Q: How does a binder grip a surface where acidic side chains lie beside exposed aromatic and aliphatic ones? That is the problem posed by this site on the SMI1-KNR4 cell-wall protein of Halogranum amylolyticum.

The target sequence is: MGTPNFIQRLEALEGDQWVREPPAPSEEIDTAEEALGCTFPSDYRELLRRSRSGVVYGPNTSLVYEPVNRLVELNQGWRFTDDLSDPLVFGSDEGGCLYFFDPQDHLGNGPDAVYYVEMNVFDRDSSVLIGESLSDVVSRVLDGANFLDYFYSTEG

The starting design, a 65-residue minibinder, is: QTKEARAFRHAISRAVLDGATAIFAGRDPDEHVEEMIELARNDAGAQEELEQFFRDFPDVAARFQ

Structure prediction before any mutation:
Amino acid sequence: MGTPNFIQRLEALEGDQWVREPPAPSEEIDTAEEALGCTFPSDYRELLRRSRSGVVYGPNTSLVYEPVNRLVELNQGWRFTDDLSDPLVFGSDEGGCLYFFDPQDHLGNGPDAVYYVEMNVFDRDSSVLIGESLSDVVSRVLDGANFLDYFYSTEG
Amino acid sequence: QTKEARAFRHAISRAVLDGATAIFAGRDPDEHVEEMIELARNDAGAQEELEQFFRDFPDVAARFQ
């Protein structure tokens, strides 16, 4: 018997733990991918197909994912200053930190991996890996992760 | 009560994100700063966020003094 996927877990939440909006049609997501020049991770696409934007509230943090039609504007501002590939910022924690993907896999953890960084120190060296995929991160949020603690973890 | 507190936190967090995004995109953040100011009139948490924003972006802060 398999573990329920993260969408099933979200749909089973009570009340206001997943604040959701109408689904994004595939055309809207395709338009954003084309404009941004990248392919979105499949679990992120699955989430957007259920809710174009929203908030997942955990015990110790939240994950706000931005409306898919606002991603181009959002990513005009959040670029690293080095010559390497740009992140795909898709959300925030309502506490001054951003969530982003690395679609060209420059950081070496795969294009599905999710990173977290403080807005006021937005650079690659200040970013931390917080999950191997969005589904992993959502599960961690619901399980009580506090991603600020990840900045102090020893990682190899 | 929790619903109202969440709505305020969401609103101030949105304004802070949009203001910072505008600055880093080379656009004018002023409409978002004005939203932060309005939210701060009645909420100490929003006031703290506005004050932190002004510390982070002193050139912007100078225009609102």
């Amino acid at each position: 018997m398999g573990t329920p996927n993260f969408i099933q877990r979200l749909e089973a939440l009570e009340g206001d733990q997943w604040v959701r909006e109408p689904p994004a049609p595939s055309e809207e997501i395709d338009t954003a991918e084309e404009a941004l020049g990248c392919t979105f991770p499949s679990d992120y696409r699955e989430l957007l197909r259920r809710s174009r934007s929203g908030v997942v509230y955990g015990p110790n943090t939240s994950l706000v994912y931005e409306p898919v039609n606002r991603l181009v504007e959002l990513n005009q501002g959040w670029r690293f200053t080095d010559d390497l590939s740009d992140p795909l910022v898709f959300g925030s924690d309502e506490g001054g930190c951003l969530y982003f993907f690395d679609p060209q896999d420059h950081l070496g953890n795969g294009p599905d991996a999710v990173y977290y960084v403080e807005m006021n120190v937005f650079d690659r060296d200040s970013s931390v890996l917080i999950g191997e995929s969005l589904s992993d991160v959502v599960s961690r949020v619901l399980d009580g992760a506090n991603f600020l603690d990840y900045f102090y973890s020893t990682e190899g | 009560q929790t619903k109202e507190a969440r709505a305020f936190r969401h609103a101030i967090s949105r304004a802070v994100l949009d203001g910072a995004t505008a600055i880093f995109a080379g656009r004018d953040p002023d409409e978002h700063v004005e939203e932060m100011i309005e939210l701060a009139r009645n909420d100490a948490g929003a006031q703290e966020e506005l004050e932190q924003f002004f510390r982070d972006f002193p050139d912007v802060a100078a225009r609102f003094q």

A: It mainly uses its first helix, setting polar residues against target Asp16, Glu66, Arg70 and Glu94, and mostly nonpolar ones against target Leu74 and Trp78. All structures and binding effects here are computed, not measured.

Q: The first trial is L17N. Binder Leu17 rests against target Leu74 and Trp78. Would this mutation be worth keeping?

A: No, predicted binding declines sharply, and the binder cannot be placed reliably. A polar amide is probably a poor substitute for leucine on this greasy patch.

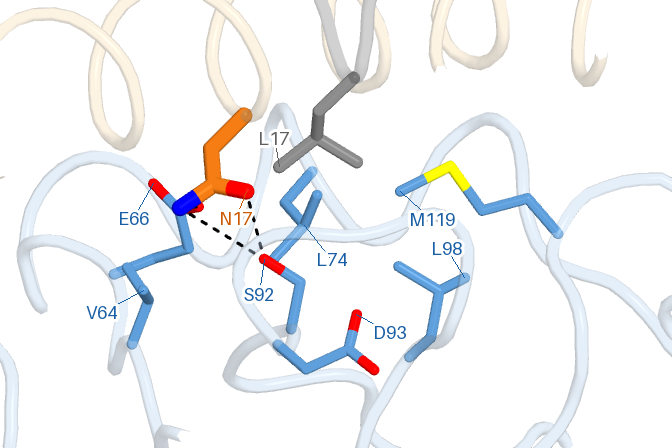
L17N near target Glu66, Leu74 and Met119, with the old side chain gray, the new one orange and target residues blue. Only one of the repeated predictions is pictured each time, with dashes for its possible hydrogen bonds; only those that persist from model to model count as bonds in the text.

Q: Binder Arg9 hydrogen-bonds to the target's Glu94 backbone, His10 meets target Val64 and Glu94, Phe24 covers target Gly77 and Trp78, and Arg27 grazes target Glu73 and Gln76. How would R9Q+H10Y+F24Y+R27I fare?

A: Likely worse than the running best. Binder Tyr24 gains target Met119 and Phe122, and Tyr10 moves to target Val55, but Ile27 has no lasting partner. Binder positions 9, 10 and 13 lose their hydrogen bonds to target Glu94, which may outweigh the gains.

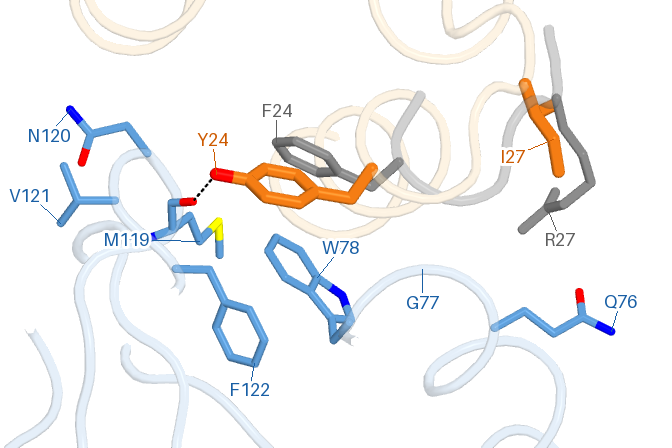
F24Y and R27I with target Gln76, Trp78, Met119 and Phe122.

Q: Binder Ala25 sits against target Gln76. If we swap in A25E, does the binder hold on any differently?

A: Yes, it is predicted to lose much of its hold. Glu25 touches target Gln76 and Gly77, and binder Leu17 gains target Met119, so the contacts do not explain the drop. Perhaps a larger, acidic side chain fits poorly so near target Glu73.

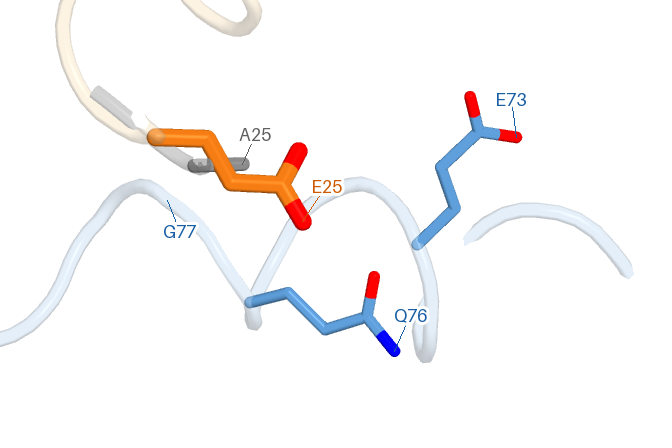
A25E beside target Glu73, Gln76 and Gly77.

Q: Binder Ala20 touches target Trp78. How should A20Y rank against the running best?

A: Above it in predicted binding, so A20Y is carried forward. Tyr20 keeps target Trp78 and reaches target Met119 and Asn120. Its ring probably covers surface that a methyl group leaves open.

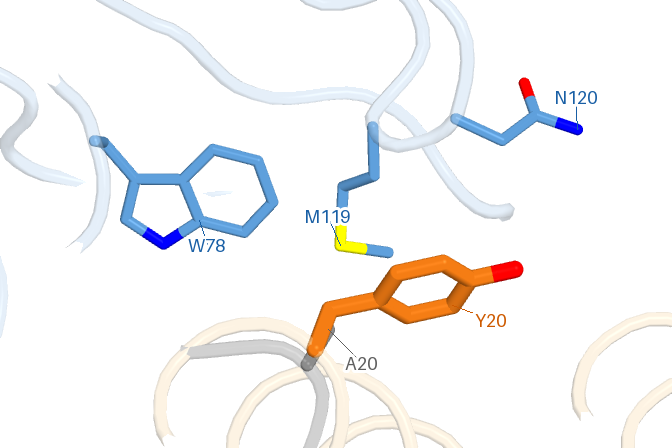
A20Y with target Trp78, Met119 and Asn120.

Q: Binder Arg6 engages target Asp16 and Tyr57, Arg14 pairs with target Glu66, Thr21 touches target Leu74 and hydrogen-bonds to target Trp78, and Ala25 meets target Gln76. Would R6Y+R14H+T21S+A25Y be worth adopting?

A: No, computed binding falls steeply, leaving no trustworthy arrangement. Removing arginines that form salt bridges may contribute, but no mutation can be singled out.

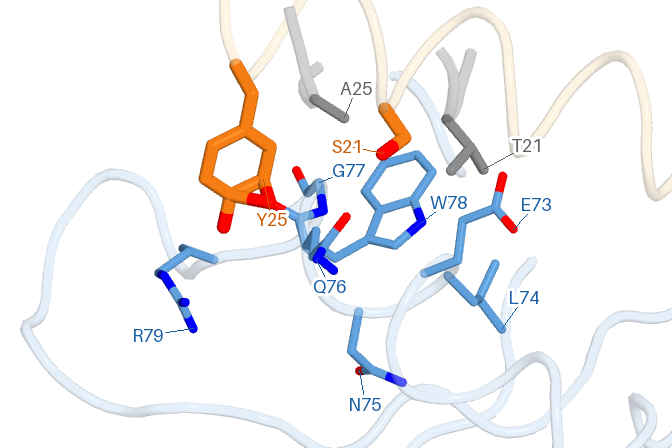
T21S and A25Y near target Leu74, Gln76 and Trp78.

Q: Binder Val16 only brushes target Met119. Were the binder to carry V16I, how would it fare?

A: Likely on par with the running best, which stays unchanged. Ile16 makes the same glancing contact, so the extra carbon seems to add little. Binder Arg6 loses its hydrogen bond to the target's Asp16 backbone without evident cost.

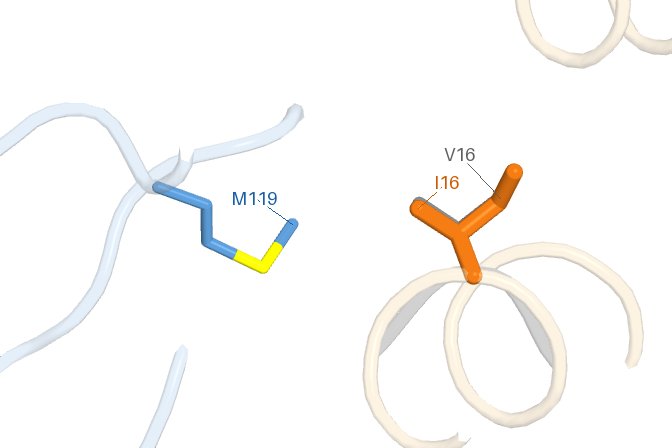
V16I beside target Met119.

Q: Binder Arg9 now grazes target Glu94, His10 meets target Val64 and Glu94, and Leu17 and Tyr20 together cover target Leu74, Trp78, Met119 and Asn120. Does R9Y+H10L+L17F+Y20Q alter the hold?

A: Yes, the modelled hold is far weaker, and no dependable complex emerges. Giving up the tyrosine ring and the histidine's hydrogen bond while enlarging position 17 plausibly disturbs too much at once.

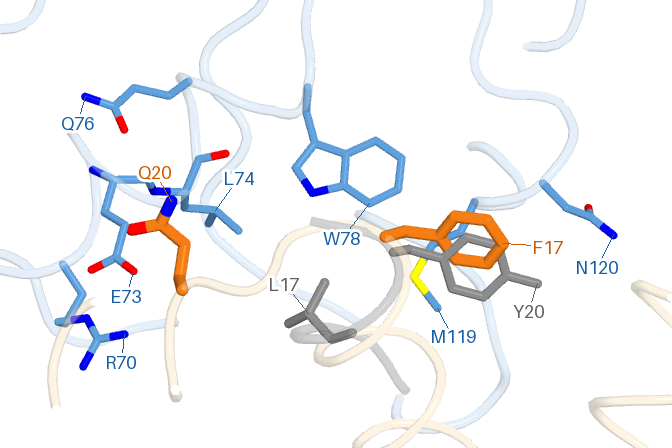
L17F and Y20Q laid onto the earlier design's pose, near target Leu74, Trp78 and Met119.

Q: R9M+R14Q+L17M+Y20T also replaces binder Arg9, Leu17 and Tyr20, with those same contacts, plus Arg14, the partner of target Glu66. Where should it rank?

A: Far below the running best, by prediction. The binder shifts: Met17 lies against target Glu66, Leu74 and Ser92, Thr20 keeps target Trp78 and Met119, Gln14 only skims target Glu66, and Met9 is unengaged. Binder Ala25 leaves target Gln76, and Arg27 loses a salt bridge to target Glu73. Reshaping the nonpolar center may unseat its neighbors.

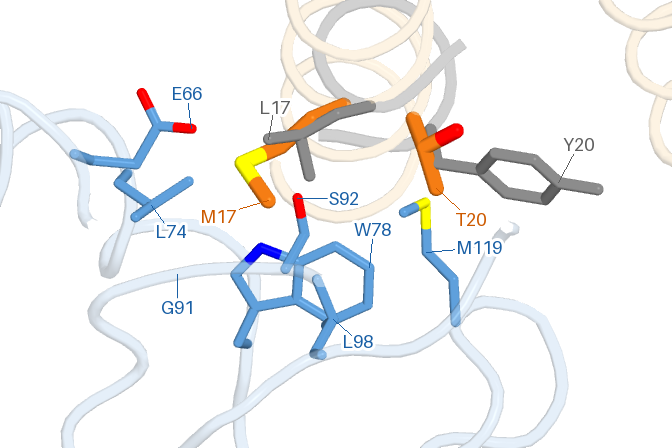
L17M and Y20T among target Glu66, Leu74, Trp78 and Met119.

Q: Glu31, in the binder's second helix, has no lasting target contact. Is E31P worth keeping?

A: Not especially; predicted binding barely changes, and it is left out. Pro31 makes no steady contact either. Proline can disrupt helices, but seems tolerated here, away from the interface.

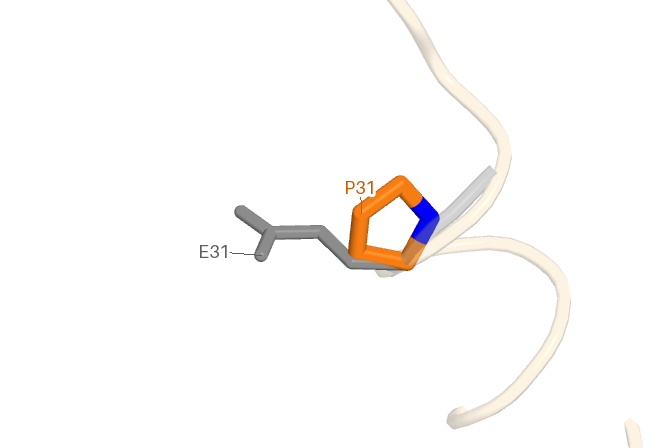
E31P, with no target residue close enough to be drawn.

Q: Binder Arg6 forms a salt bridge with target Asp16, and loop residue Arg27 forms one with target Glu73 while hydrogen-bonding to target Gln76. Binder Arg9 and Gln52 graze target Glu94 and Asn120, respectively. How would R6K+R9A+R27D+Q52N fare?

A: Likely worse than the running best. Lys6 retains the target's Asp16 backbone and Tyr57, and Ala9 still grazes target Glu94, but Asp27 and Asn52 find no stable partners. Both salt bridges disappear, a plausible cause.

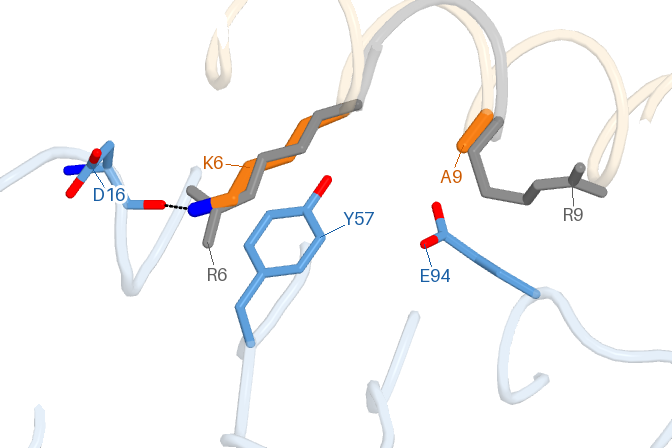
R6K and R9A with target Asp16, Tyr57 and Glu94.

Q: Binder Arg6, His10 and Arg14 engage target Asp16, Glu94 and Glu66 in turn, while Leu17 covers target Leu74 and Trp78. With R6A+H10F+R14L+L17A, does the binder hold on differently?

A: Yes, its predicted grip weakens greatly, and its position becomes uncertain. Stripping the acidic residues of their partners while shrinking the leucine probably removes both polar and nonpolar support.

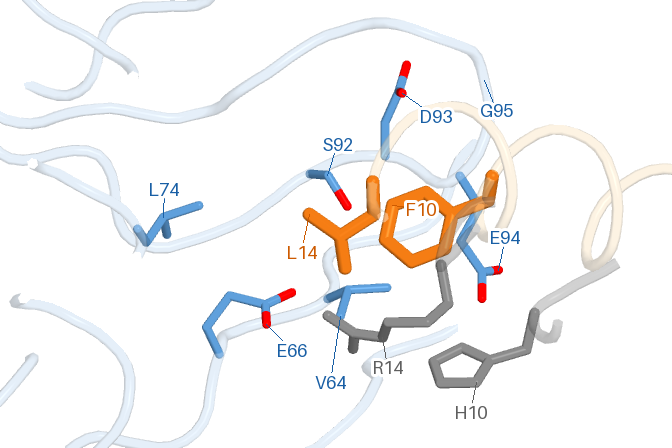
H10F and R14L laid onto the earlier design's pose, near target Val64, Glu66 and Glu94.

Q: Binder His10 leans on target Val64 and hydrogen-bonds to target Glu94. How should H10R rank?

A: Level with the running best in computed binding, so histidine stays. Arg10 hydrogen-bonds to target Tyr57 instead, which may offset the lost contacts.

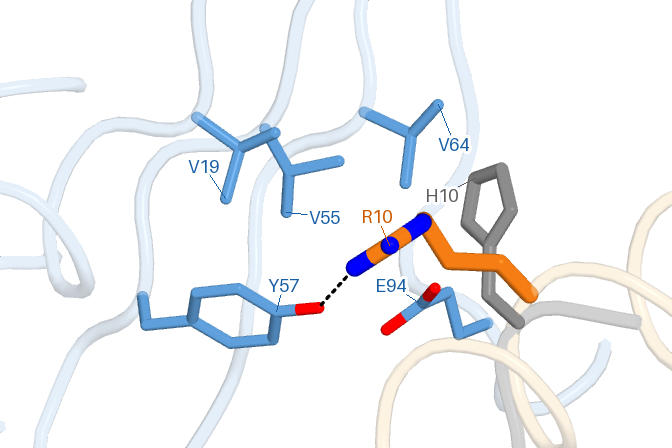
H10R with target Tyr57, Val64 and Glu94.

Q: Binder Thr21, Phe24, Ala25 and Arg27 line the target stretch from Glu73 to Trp78. If T21P+F24H+A25L+R27K were adopted, would it be worth keeping?

A: No, binding is expected to decline severely, with no reliable placement. Proline removes the hydroxyl available to target Trp78 and may bend the helix, though the other mutations could share the blame.

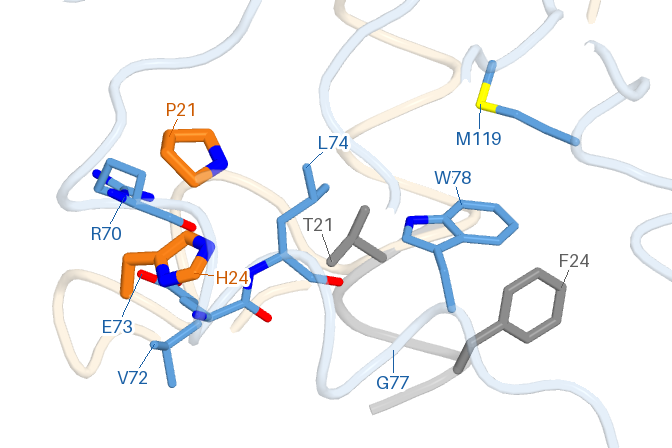
F24H and T21P laid onto the earlier design's pose, near target Leu74, Gly77 and Trp78.

Q: Were the binder to carry L17W, replacing the leucine on target Leu74 and Trp78, how would it fare?

A: Likely worse than the running best. Trp17 keeps both partners and adds others, including target Val89, Ser92 and Leu98, while binder Arg14 meets target Arg70. However, binder His10, Ala25 and Arg27 lose interactions with target Val64, Gln76 and Glu73, respectively. The bulky indole may gain local contact at the expense of the fit on either side.

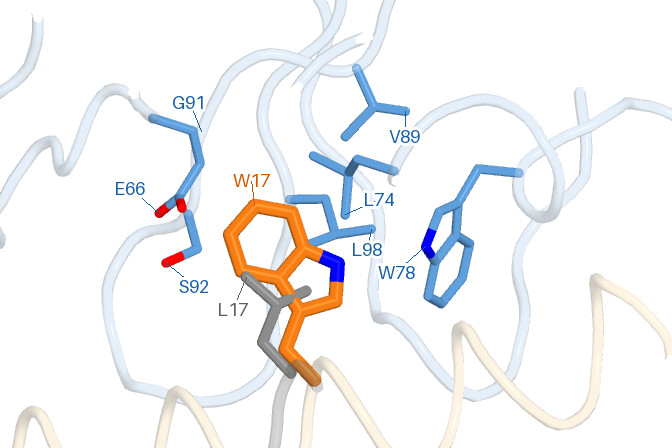
L17W among target Leu74, Trp78, Val89, Ser92 and Leu98.

Q: Binder Arg14 forms its salt bridge with target Glu66, and Val16 brushes target Met119. Binder Ile12 and third-helix Ala44 have no regular target contact. Does I12F+R14Q+V16I+A44P change the hold?

A: Yes, it is predicted to hold on better, and all four mutations join the running best. Gln14 hydrogen-bonds to target Glu66, and binder Arg9 settles against target Glu94. Ile16 still only brushes the target, while Phe12 and Pro44 remain unengaged. A neutral amide may satisfy Glu66 without repelling nearby target Arg70, but that mutation is not isolated, and it also appears in an earlier, much poorer combination.

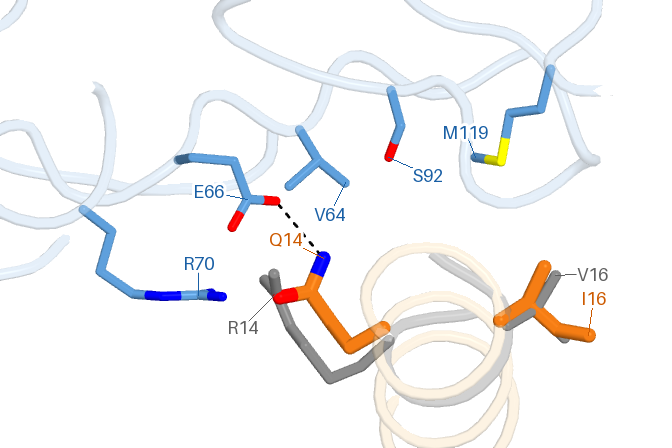
R14Q and V16I with target Glu66, Arg70 and Met119.

Q: Binder Arg6 and Arg9 now hydrogen-bond to the target backbone at Asp16 and Glu94, while Phe24 and Ala25 cover target Gln76 through Trp78. Where should R6H+R9V+F24M+A25D rank?

A: Far below the running best in predicted binding. His6 and Val9 still touch target Tyr57 and Glu94, but without those hydrogen bonds. Met24 keeps target Gly77 and Trp78, and Asp25 makes only faint contact. The binder shifts, pulling Leu17 off target Leu74 and Trp78, and Thr21 off Leu74, which probably explains much of the loss.

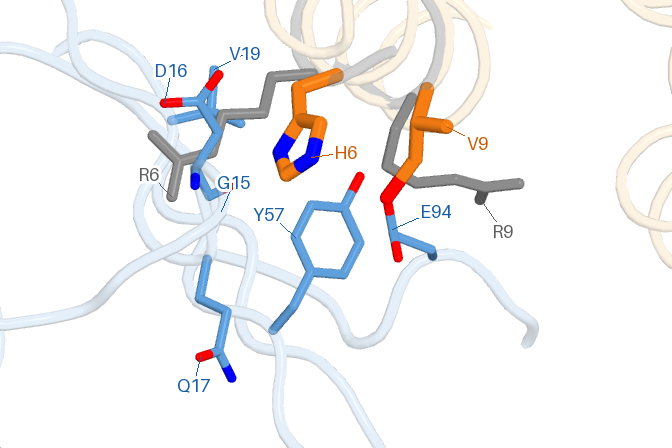
R6H and R9V near target Asp16, Tyr57 and Glu94, with the old binder laid onto the new pose.

Q: Binder Phe24 lies over target Gly77 and Trp78. Would F24P be worth keeping?

A: No, modelled binding drops sharply, and no credible bound arrangement remains. Proline removes both the aromatic ring and a backbone hydrogen-bond donor, so lost packing, a distorted helix or both could be responsible.

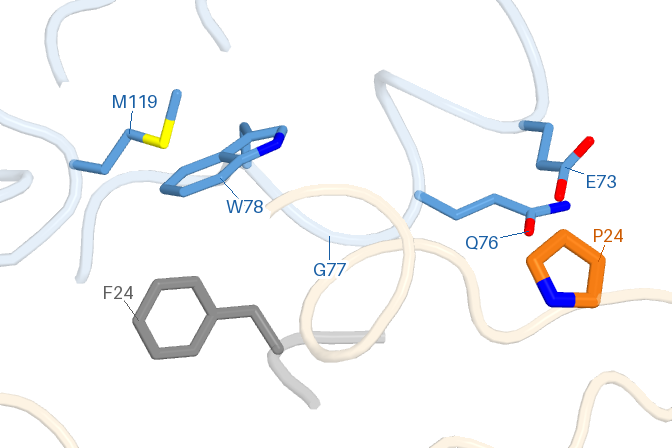
F24P laid onto the earlier design's pose, near target Gly77 and Trp78.

Q: Which design comes out best overall?

A: The one carrying I12F+R14Q+V16I+A20Y+A44P. It is predicted to bind far better than the start, with a confidently modelled interface.

Its sequence is: QTKEARAFRHAFSQAILDGYTAIFAGRDPDEHVEEMIELARNDPGAQEELEQFFRDFPDVAARFQ

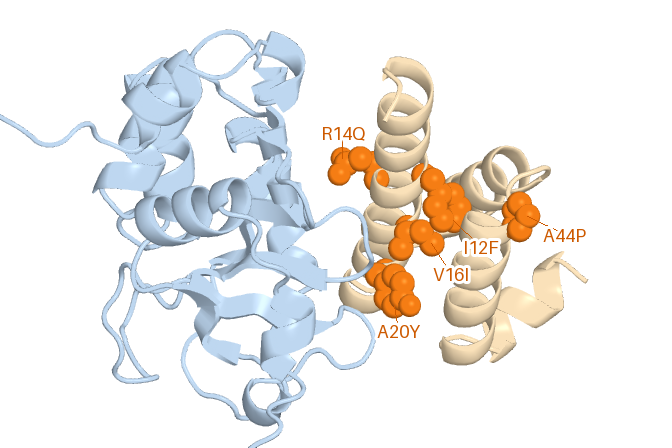
The whole final complex, with the target pale blue, the binder pale orange and side chains that differ from the start as orange spheres.

Q: What does this target want from a binder?

A: The predictions favor an intact helix with a fitted nonpolar face over target Leu74, Trp78 and Met119. On the binder, that means leucine at 17 rather than asparagine or tryptophan, tyrosine at 20, phenylalanine at 24 and a small alanine at 25, with Thr21 hydrogen-bonding to target Trp78.

Around that face they favor polar partners, although the evidence comes mostly from combined mutations. Binder Arg6 and Arg9 reach the target backbone, Gln14 meets target Glu66, and Arg27 pairs with target Glu73. Binder position 10 accepts histidine or arginine, and Asp18, never varied, pairs with target Arg70.

They disfavor proline at binder position 24, an acid at 25, wholesale removal of the polar partners, and bulk that adds contacts in one spot while costing them along the rest of the helix.